Changing an antibody Fv against a ribonuclease P protein

The target is the ribonuclease P protein component from the Bacteroidota/Chlorobiota group.

Target sequence: MSQKLPKSEILRSKKIIQELFQASSSFLYLYPLQIRWISGKAGNSESNTFPQVLFVVPKKKFKKAVLRNLLRRRLKEVYRKNKASFAEKLFQMQYLAIIYIAKEPLSYQEIEKSFCTLLSKETEPKKSE

Starting Fv, numbered sequentially along each chain: VH: QVQLVESGPGLVQPSQSLSITCTVSGFSLTDNNIHWVRQSPGKGLEWLGVIFSFGKTLYNAAFISRLSITKDNSKSQVFFKMNSLQPNDTAVYYCDRRRYGERYLSYWGQGTLVTVSA VL: DVLMTQSPLSLPVSLGDQASISCRSSQTLQNAYGNANLEWYLQKPGQSPKLLIYKISNRYYGVPDRFSGSGSGTDFTLKISRVEAEDLGVYYCFQMYGLPWTFGGGTKLEIK

Predicted structure:
């Protein structure tokens, strides 16, 4: 089975992107990645709806477009390969940004380890008191 | 006592719809996911889909065009509907309570046999 | 789809024997993080499947320590160190790494 990243899952809205990067937004951090997200609405009954996702490689850190495109392709591939394993966590998100924060171009495997660790972190809501 | 009981029609005519209710007790649908799996002699065990505690669903792509899973948290019921049944849809249909992380678990109902007449 | 192939299809044993059941995937189930969510189930006659092993090697609560799971990549194994009568039935592996999530075809553990 191939895992796909359809056009409907690509985050394009400038307004939502600005919201994702506000200081008040949810984020987790593990070198070489940062992830930022906006949670989905409670009671949502949508089917097979992964979050809309953005992949960011800052031009400030990587001047050459070829290298930025390589790293962006690595981020996309890590996401595509692992999204099924983290479906429960990802379905709680409506919008997601995956941001490359290292200065050096790291391998697919190093990026994958960070991504999976970030998505594995215990983020279950504590029971209401 | 944790319990999941699948209640279905038993016999279905070709091209008709199947409706199964999974009635649960001993746990909350707001804290647990419910998977649906069927078992047939020809195809063995097949995962059909899941309704997550928070209400979203994820369907096996082979069934997405004809499958709908919903729930009523207050009634402790999960509803499975599949359209356009054919004889090769004859199987035992199960609901399966699942939780991941620290309290990892899987607990299946007894299953309900659905026969689609030839 | 990730195809899960179990071998053997039938495994006749004497009580007290060691048994080894193989599950192979058509794609790697392991990433740099380590474990894919690969499970083993036992289905006894007339019953629904029961979880034995989760995340390749973790025994589910109440499962005897004569059961052990191992493997990596595409190759996974369930071992029973000393088969008892209550261990007889059909064993299934199940992967939750690639969609759709898929079961193996089963291995029947039976008496010689």
């Amino acid at each position: 089975m191939s895992q796909k990243l359809p056009k409907s899952e690509i985050l394009r809205s400038k307004k939502i992107i600005q919201e994702l990067f506000q200081a008040s937004s949810s984020f987790l951090y593990l070198y070489p990645l940062q992830i930022r997200w906006i949670s989905g609405k409670a009671g949502n009954s949508e089917s097979n709806t992964f979050p809309q996702v953005l992949f960011v490689v800052p031009k400030k850190k990587f001047k050459k477009a070829v290298l930025r495109n390589l790293l962006r392709r690595r981020l996309k591939e890590v996401y595509r390969k692992n999204k099924a394993s983290f479906a429960e966590k990802l379905f709680q998100m409506q919008y997601l940004a995956i941001i490359y924060i290292a200065k050096e171009p790291l391998s697919y495997q190093e990026i994958e380890k960070s991504f999976c660790t970030l998505l594995s972190k215990e983020t279950e809501p504590k029971k209401s008191e | 006592q944790v319990q999941l009981v699948e209640s279905g029609p038993g016999l279905v005519q070709p091209s008709q719809s199947l409706s199964i209710t999974c009635t649960v007790s001993g746990f909350s649908l707001t804290d647990n996911n419910i998977h649906w799996v069927r078992q047939s002699p020809g195809k063995g065990l097949e995962w059909l889909g899941v309704i997550f505690s928070f209400g979203k669903t994820l369907y096996n792509a082979a069934f997405i065009s004809r499958l709908s899973i919903t729930k009523d948290n207050s009634k402790s019921q999960v509803f499975f509907k599949m359209n356009s049944l054919q004889p090769n849809d004859t199987a035992v249909y199960y609901c399966d309570r699942r939780r991941y992380g620290e309290r990892y678990l899987s607990y299946w109902g007894q299953g309900t046999l659905v026969t689609v007449s030839a | 789809d990730v195809l899960m192939t179990q071998s053997p299809l039938s495994l006749p044993v004497s009580l007290g024997d060691q048994a080894s059941i193989s599950c192979r995937s058509s794609q790697t189930l392991q990433n740099a993080y380590g474990n894919a969510n690969l499970e083993w189930y036992l289905q006894k006659p007339g019953q629904s499947p029961k979880l034995l092993i989760y995340k390749i090697s973790n025994r589910y609560y109440g499962v005897p320590d004569r059961f052990s799971g191992s493997g990596s990549g595409t190759d996974f194994t369930l071992k029973i160190s000393r088969v008892e009568a209550e261990d007889l039935g059909v064993y299934y592996c199940f992967q939750m790494y690639g969609l759709p999530w898929t079961f193996g075809g089963g291995t029947k553990l039976e008496i010689k």

All structures and effects on binding described here come from computation, and none was measured.

Problem: What does light Ala32Ser, in CDR-L1, do to the starting design?

Solution: Predicted affinity is essentially unchanged, so the start remains the running best. Alanine packs against target Gln109 and Glu112, with a backbone hydrogen bond to Glu112. Serine keeps that bond, adds bonds to Glu112 and the Gln109 backbone, and touches Lys113. These gains may only repay the cost of taking a hydroxyl out of water.

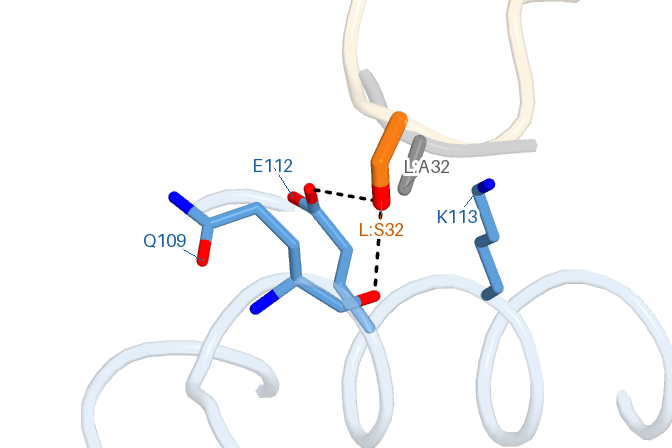
Light Ala32Ser near target Gln109, Glu112 and Lys113, with the old side chain gray, the new one orange and target residues blue. Each close-up shows one of several predicted models, with close polar atoms joined by dashes; some don't hold up in repeat predictions, and the text doesn't count them.

Problem: How does heavy Thr57Phe, in CDR-H2, fare together with light Asn31Ile, in CDR-L1?

Solution: The pair is predicted to weaken binding greatly and is dropped. Heavy Thr57 pairs backbone to backbone with target Glu46 and Asn48, while light Asn31 hydrogen-bonds to target Asn82. Both changes put hydrophobic groups at polar contacts, but the variant cannot be placed reliably on the target, and either could be responsible.

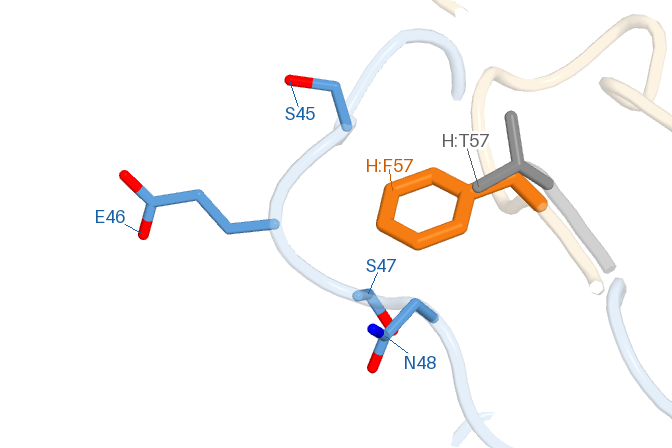
Heavy Thr57Phe with target Ser45, Glu46, Ser47 and Asn48.

Problem: What follows from heavy Tyr100His, in CDR-H3?

Solution: Predicted affinity increases, making this the running best. Tyrosine packs against target Glu88, whereas the smaller histidine only grazes it. The Fv shifts, bringing light Asn35 against target Phe86 and light Tyr33 against target Lys113, while heavy Lys56 loses its backbone bond to target Asn44. The benefit probably comes from this repositioning.

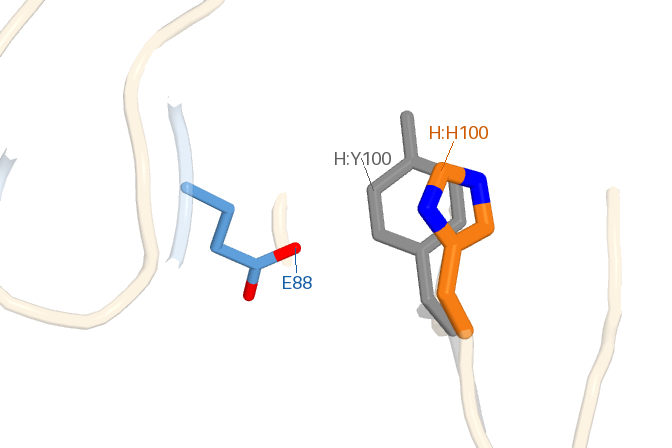
Heavy Tyr100His with target Glu88.

Problem: What happens when heavy Tyr59Glu, in CDR-H2, accompanies light Asn35Gln, in CDR-L1?

Solution: This variant is far inferior by the score and is set aside. At heavy 59, glutamate retains the backbone bond to target Asn48 but loses the ring's packing on Ser47. At light 35, the longer glutamine gives up asparagine's packing on target Phe86 and hydrogen bond to Ser120. Either loss could matter.

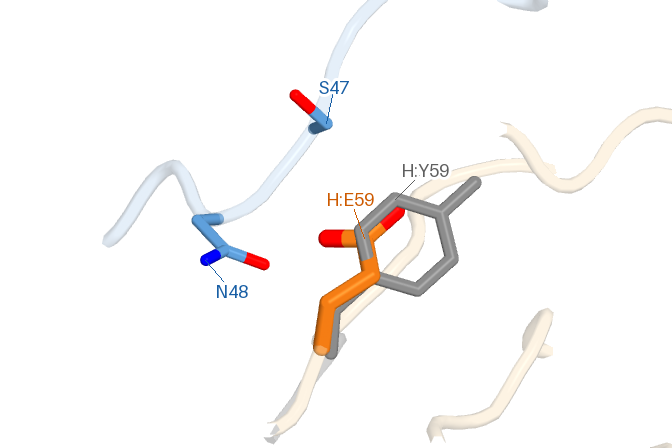
Heavy Tyr59Glu with target Ser47 and Asn48.

Problem: What is the effect of heavy His100Phe plus light Gln30Trp, in CDR-L1?

Solution: Predicted affinity decreases sharply, and heavy His100 stays. Phenylalanine restores packing on target Glu88, but tryptophan finds no lasting partner where glutamine brushed target Asn82. The pose moves, and heavy Phe54 loses its packing on target Phe91. The two changes cannot be judged separately.

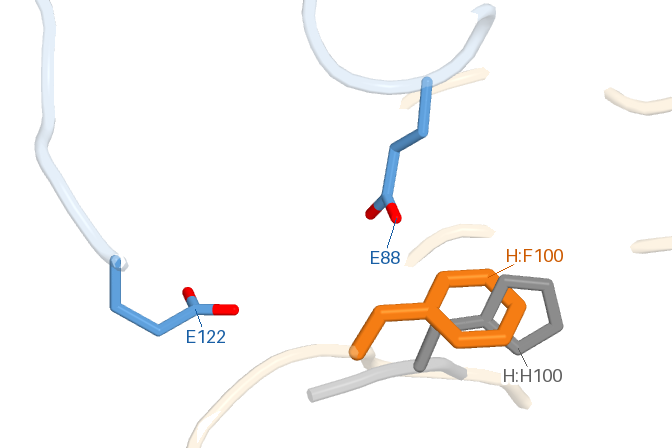
Heavy His100Phe with target Glu88 and Glu122.

Problem: How does the design respond to heavy Phe54Ala, in CDR-H2?

Solution: The change is computed to be favorable and joins the running best. The ring lay against target Phe91 and Gln92, on a helix; alanine instead meets Ser39, on a strand. In the shifted pose, heavy Lys56 pairs with the backbone of target Gly40 and heavy Phe52 reaches target Gln92. Removing bulk seems to let the loop settle into a better position.

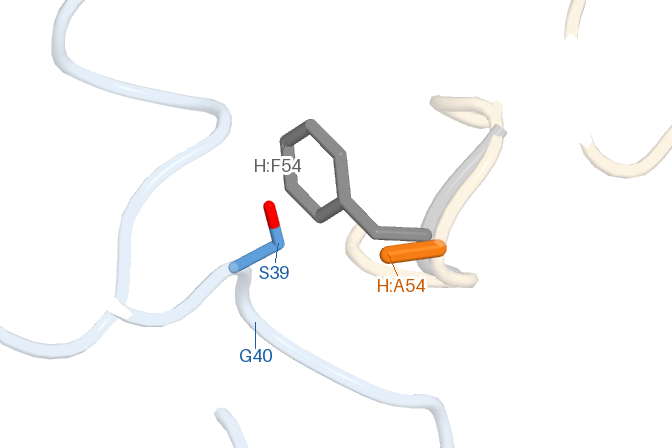
Heavy Phe54Ala with target Ser39 and Gly40, the old binder laid onto the new pose.

Problem: What does light Ala32Ser do in this running best?

Solution: Here it is predicted to weaken binding greatly, so alanine is retained. Alanine now has no steady contact, and serine adds hydrogen bonds to target Glu112. However, the Fv moves and heavy Lys56 loses its hold on target Gly40, Ser45 and Thr49. A change that was neutral earlier apparently now trades a distant anchor for a local gain.

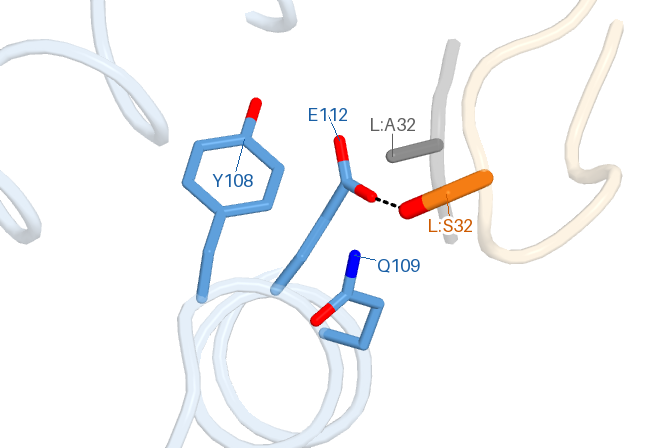
Light Ala32Ser with target Tyr108, Gln109 and Glu112, the old binder laid onto the new pose.

Problem: What comes of heavy Lys56Tyr, in CDR-H2?

Solution: It is computed to be highly unfavorable and is discarded. Lysine packs against target Gly40, Ser45 and Phe91 and hydrogen-bonds to Thr49 and the backbones of Thr49, Phe91 and Met93. The tyrosine variant has no dependable pose. A flexible chain ending in an amine can serve several backbone oxygens at once, which a rigid ring probably cannot.

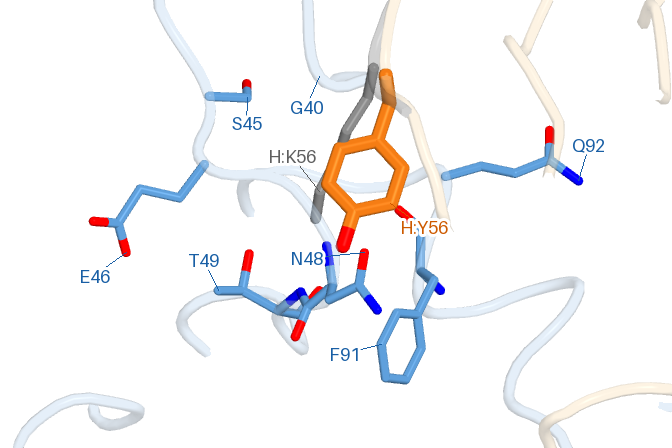
Heavy Lys56Tyr with target Gly40, Ser45, Glu46, Asn48, Thr49, Phe91 and Gln92, the variant laid onto the earlier design's pose.

Problem: How do heavy Leu58Gln, in CDR-H2, and heavy Gly101Tyr, in CDR-H3, perform together?

Solution: Predicted affinity decreases, and neither is kept. Glutamine packs on target Asn48 and Phe91 as leucine did, though it is more polar. Where glycine skimmed target Glu122 and Glu124, tyrosine lies against Thr123, Glu124 and Pro125. Heavy Arg99 loses its salt bridge to target Glu124 and heavy His100 leaves target Glu88, so disturbance of CDR-H3 is one possible cause.

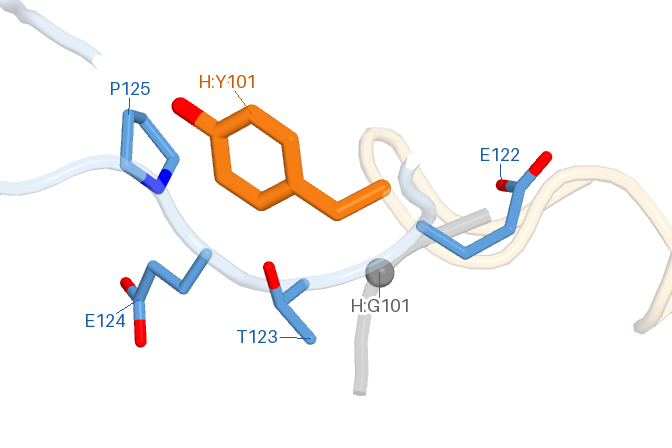
Heavy Gly101Tyr with target Glu122, Thr123, Glu124 and Pro125.

Problem: What results from heavy His100Tyr combined with light Asn31Arg?

Solution: The combination is predicted to strengthen binding and becomes the running best. Tyrosine gives up histidine's hydrogen bond to target Glu88 but packs on Glu88 and Lys89. Asparagine only brushed target Ser85 and Phe86; arginine bonds to the Ser85 backbone, packs on Phe86 and forms a salt bridge with Glu88. Heavy Arg99 also switches from target Glu124 to Glu122. Arginine's reach and charge plausibly suit this helix, but neither change is tested alone.

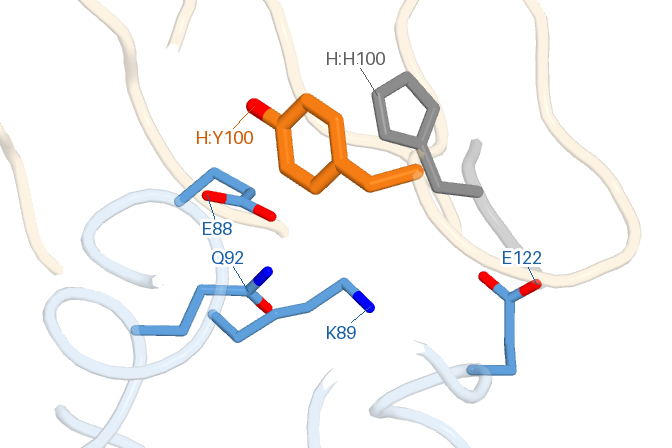
Heavy His100Tyr with target Glu88, Lys89, Gln92 and Glu122.

Problem: What does heavy Asn33Gln, in CDR-H1, do?

Solution: The variant is inferior by the score and is not adopted. Both amides make only a glancing contact with target Gln92. Heavy Arg99 swings back to target Glu124, and heavy Arg103 loses its backbone bond to target Glu122. The extra length may unsettle the neighboring CDR-H3.

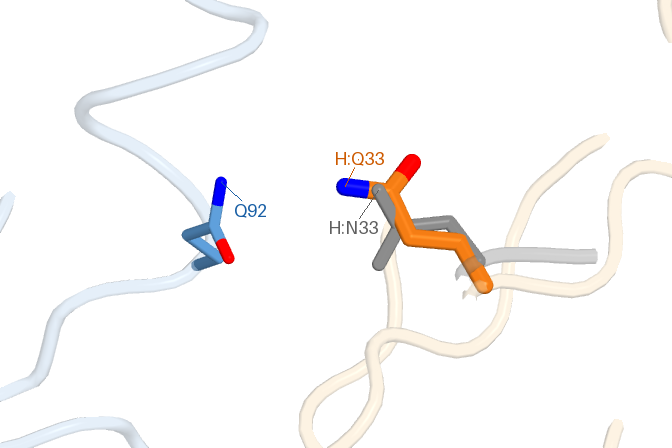
Heavy Asn33Gln with target Gln92.

Problem: How does heavy Gly101Arg fare?

Solution: It is computed to be unfavorable, so glycine remains. Glycine sits lightly against target Lys89 and Ser120 through Glu122; arginine merely brushes Glu122 and Thr123. The salt bridges from heavy Arg99 to target Glu122 and from light Arg31 to target Glu88 disappear. As with the tyrosine variant, the loop may need glycine's small size or flexibility.

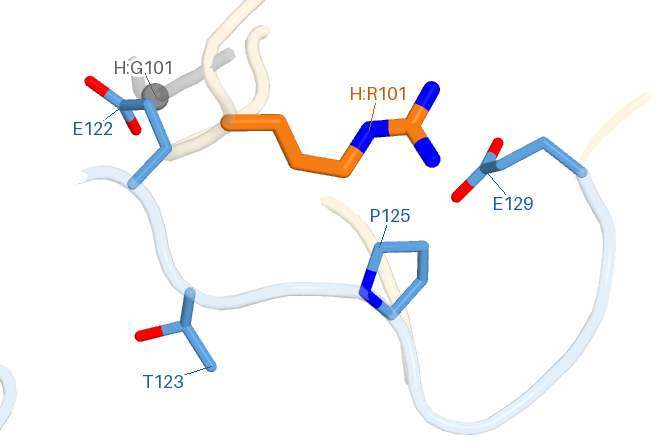
Heavy Gly101Arg with target Glu122, Thr123, Pro125 and Glu129, the old binder laid onto the new pose.

Problem: What is the effect of heavy Glu102Asp, in CDR-H3?

Solution: Predicted affinity holds about level, and glutamate stays. Glutamate packs on target Lys121 and hydrogen-bonds with Glu122, despite their like charges. The shorter aspartate keeps a backbone bond to Glu122 and packs there instead. Lost contact and reduced repulsion may cancel.

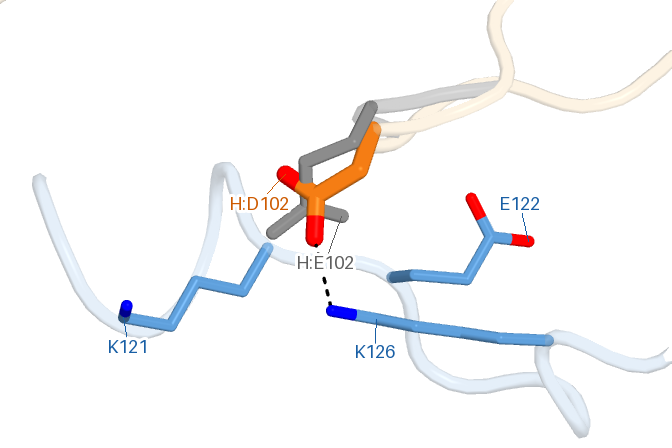
Heavy Glu102Asp with target Lys121, Glu122 and Lys126.

Problem: What happens with heavy Ala54Phe and heavy Leu58Met together?

Solution: Predicted affinity decreases steeply, and both are rejected. Methionine preserves leucine's packing on target Asn48 and Phe91. Phenylalanine keeps alanine's contact with target Ser39 and adds Pro125, but heavy Lys56 loses its backbone pairing with target Gly40. This fits the earlier benefit of a small residue at heavy 54, although methionine may contribute.

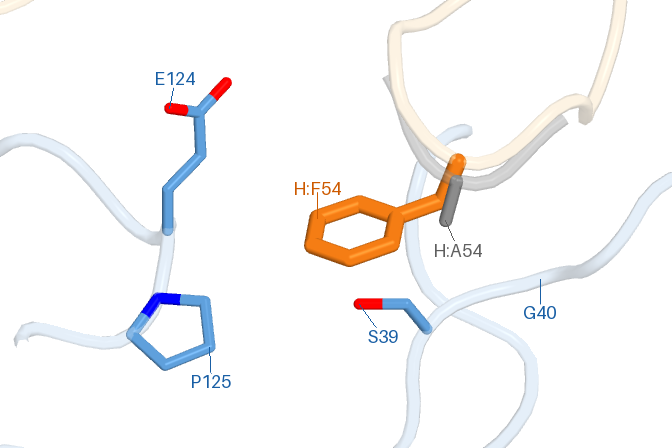
Heavy Ala54Phe with target Ser39, Gly40, Glu124 and Pro125.

Problem: What follows from light Tyr33Trp, in CDR-L1?

Solution: The change is predicted to weaken binding and is left out. Tyrosine lies along a target helix at Glu112, Lys113 and Cys116. Tryptophan loses Glu112, and light Leu99 parts from target Met1. The broader ring seems to fit this surface less well.

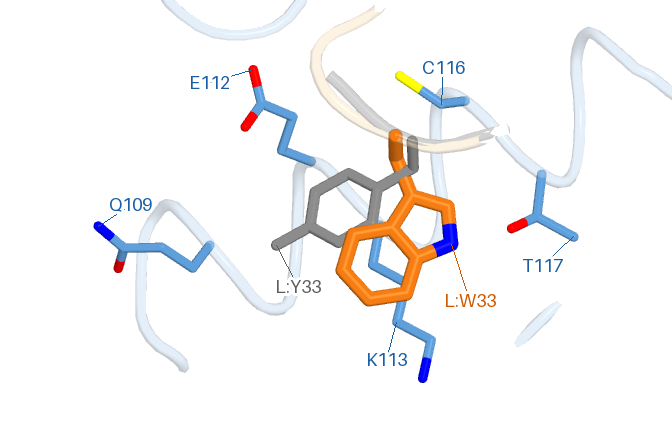
Light Tyr33Trp with target Gln109, Glu112, Lys113, Cys116 and Thr117.

The overall best carries heavy Phe54Ala and light Asn31Arg, with heavy 100 back at tyrosine. It is far superior to the start by the score, and its interface is predicted with confidence.

Final sequence: VH: QVQLVESGPGLVQPSQSLSITCTVSGFSLTDNNIHWVRQSPGKGLEWLGVIFSAGKTLYNAAFISRLSITKDNSKSQVFFKMNSLQPNDTAVYYCDRRRYGERYLSYWGQGTLVTVSA VL: DVLMTQSPLSLPVSLGDQASISCRSSQTLQRAYGNANLEWYLQKPGQSPKLLIYKISNRYYGVPDRFSGSGSGTDFTLKISRVEAEDLGVYYCFQMYGLPWTFGGGTKLEIK

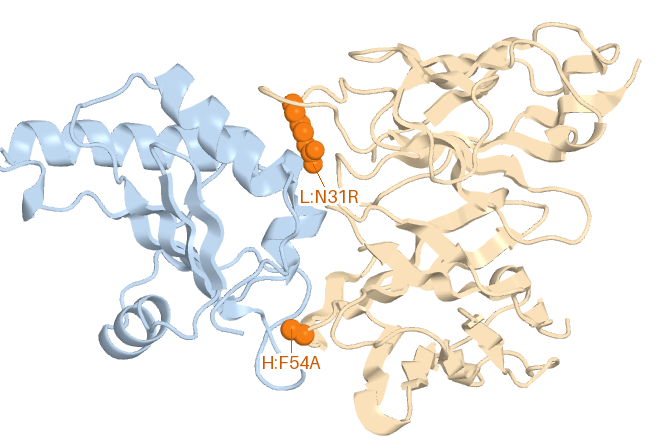
The final complex, with the target pale blue, the binder pale orange and side chains that differ from the start as orange spheres.

Against this target, the predictions favor a CDR-H2 with small alanine at heavy 54 and lysine at heavy 56, bonding to target Gly40, Thr49, Phe91 and Met93. Heavy Thr57 and Tyr59 hold target Ser47 and Asn48, while heavy Phe52, heavy Leu58 and light Leu99 provide hydrophobic cover for target Phe91.

The favored design also meets acidic residues with arginine: light Arg31 at target Glu88, and heavy Arg99 and Arg103 at target Glu122. Heavy Tyr100 and light Trp101 pack around target Glu88, and light Tyr33 rests on the helix bearing target Cys116. Heavy 102 accepts either acidic side chain.

The predictions argue against bulk at heavy 54 or 101, tyrosine at heavy 56, glutamine at heavy 33, tryptophan at light 33 and, in the later pose, serine at light 32. A new local contact appears worthwhile only when the anchors elsewhere survive.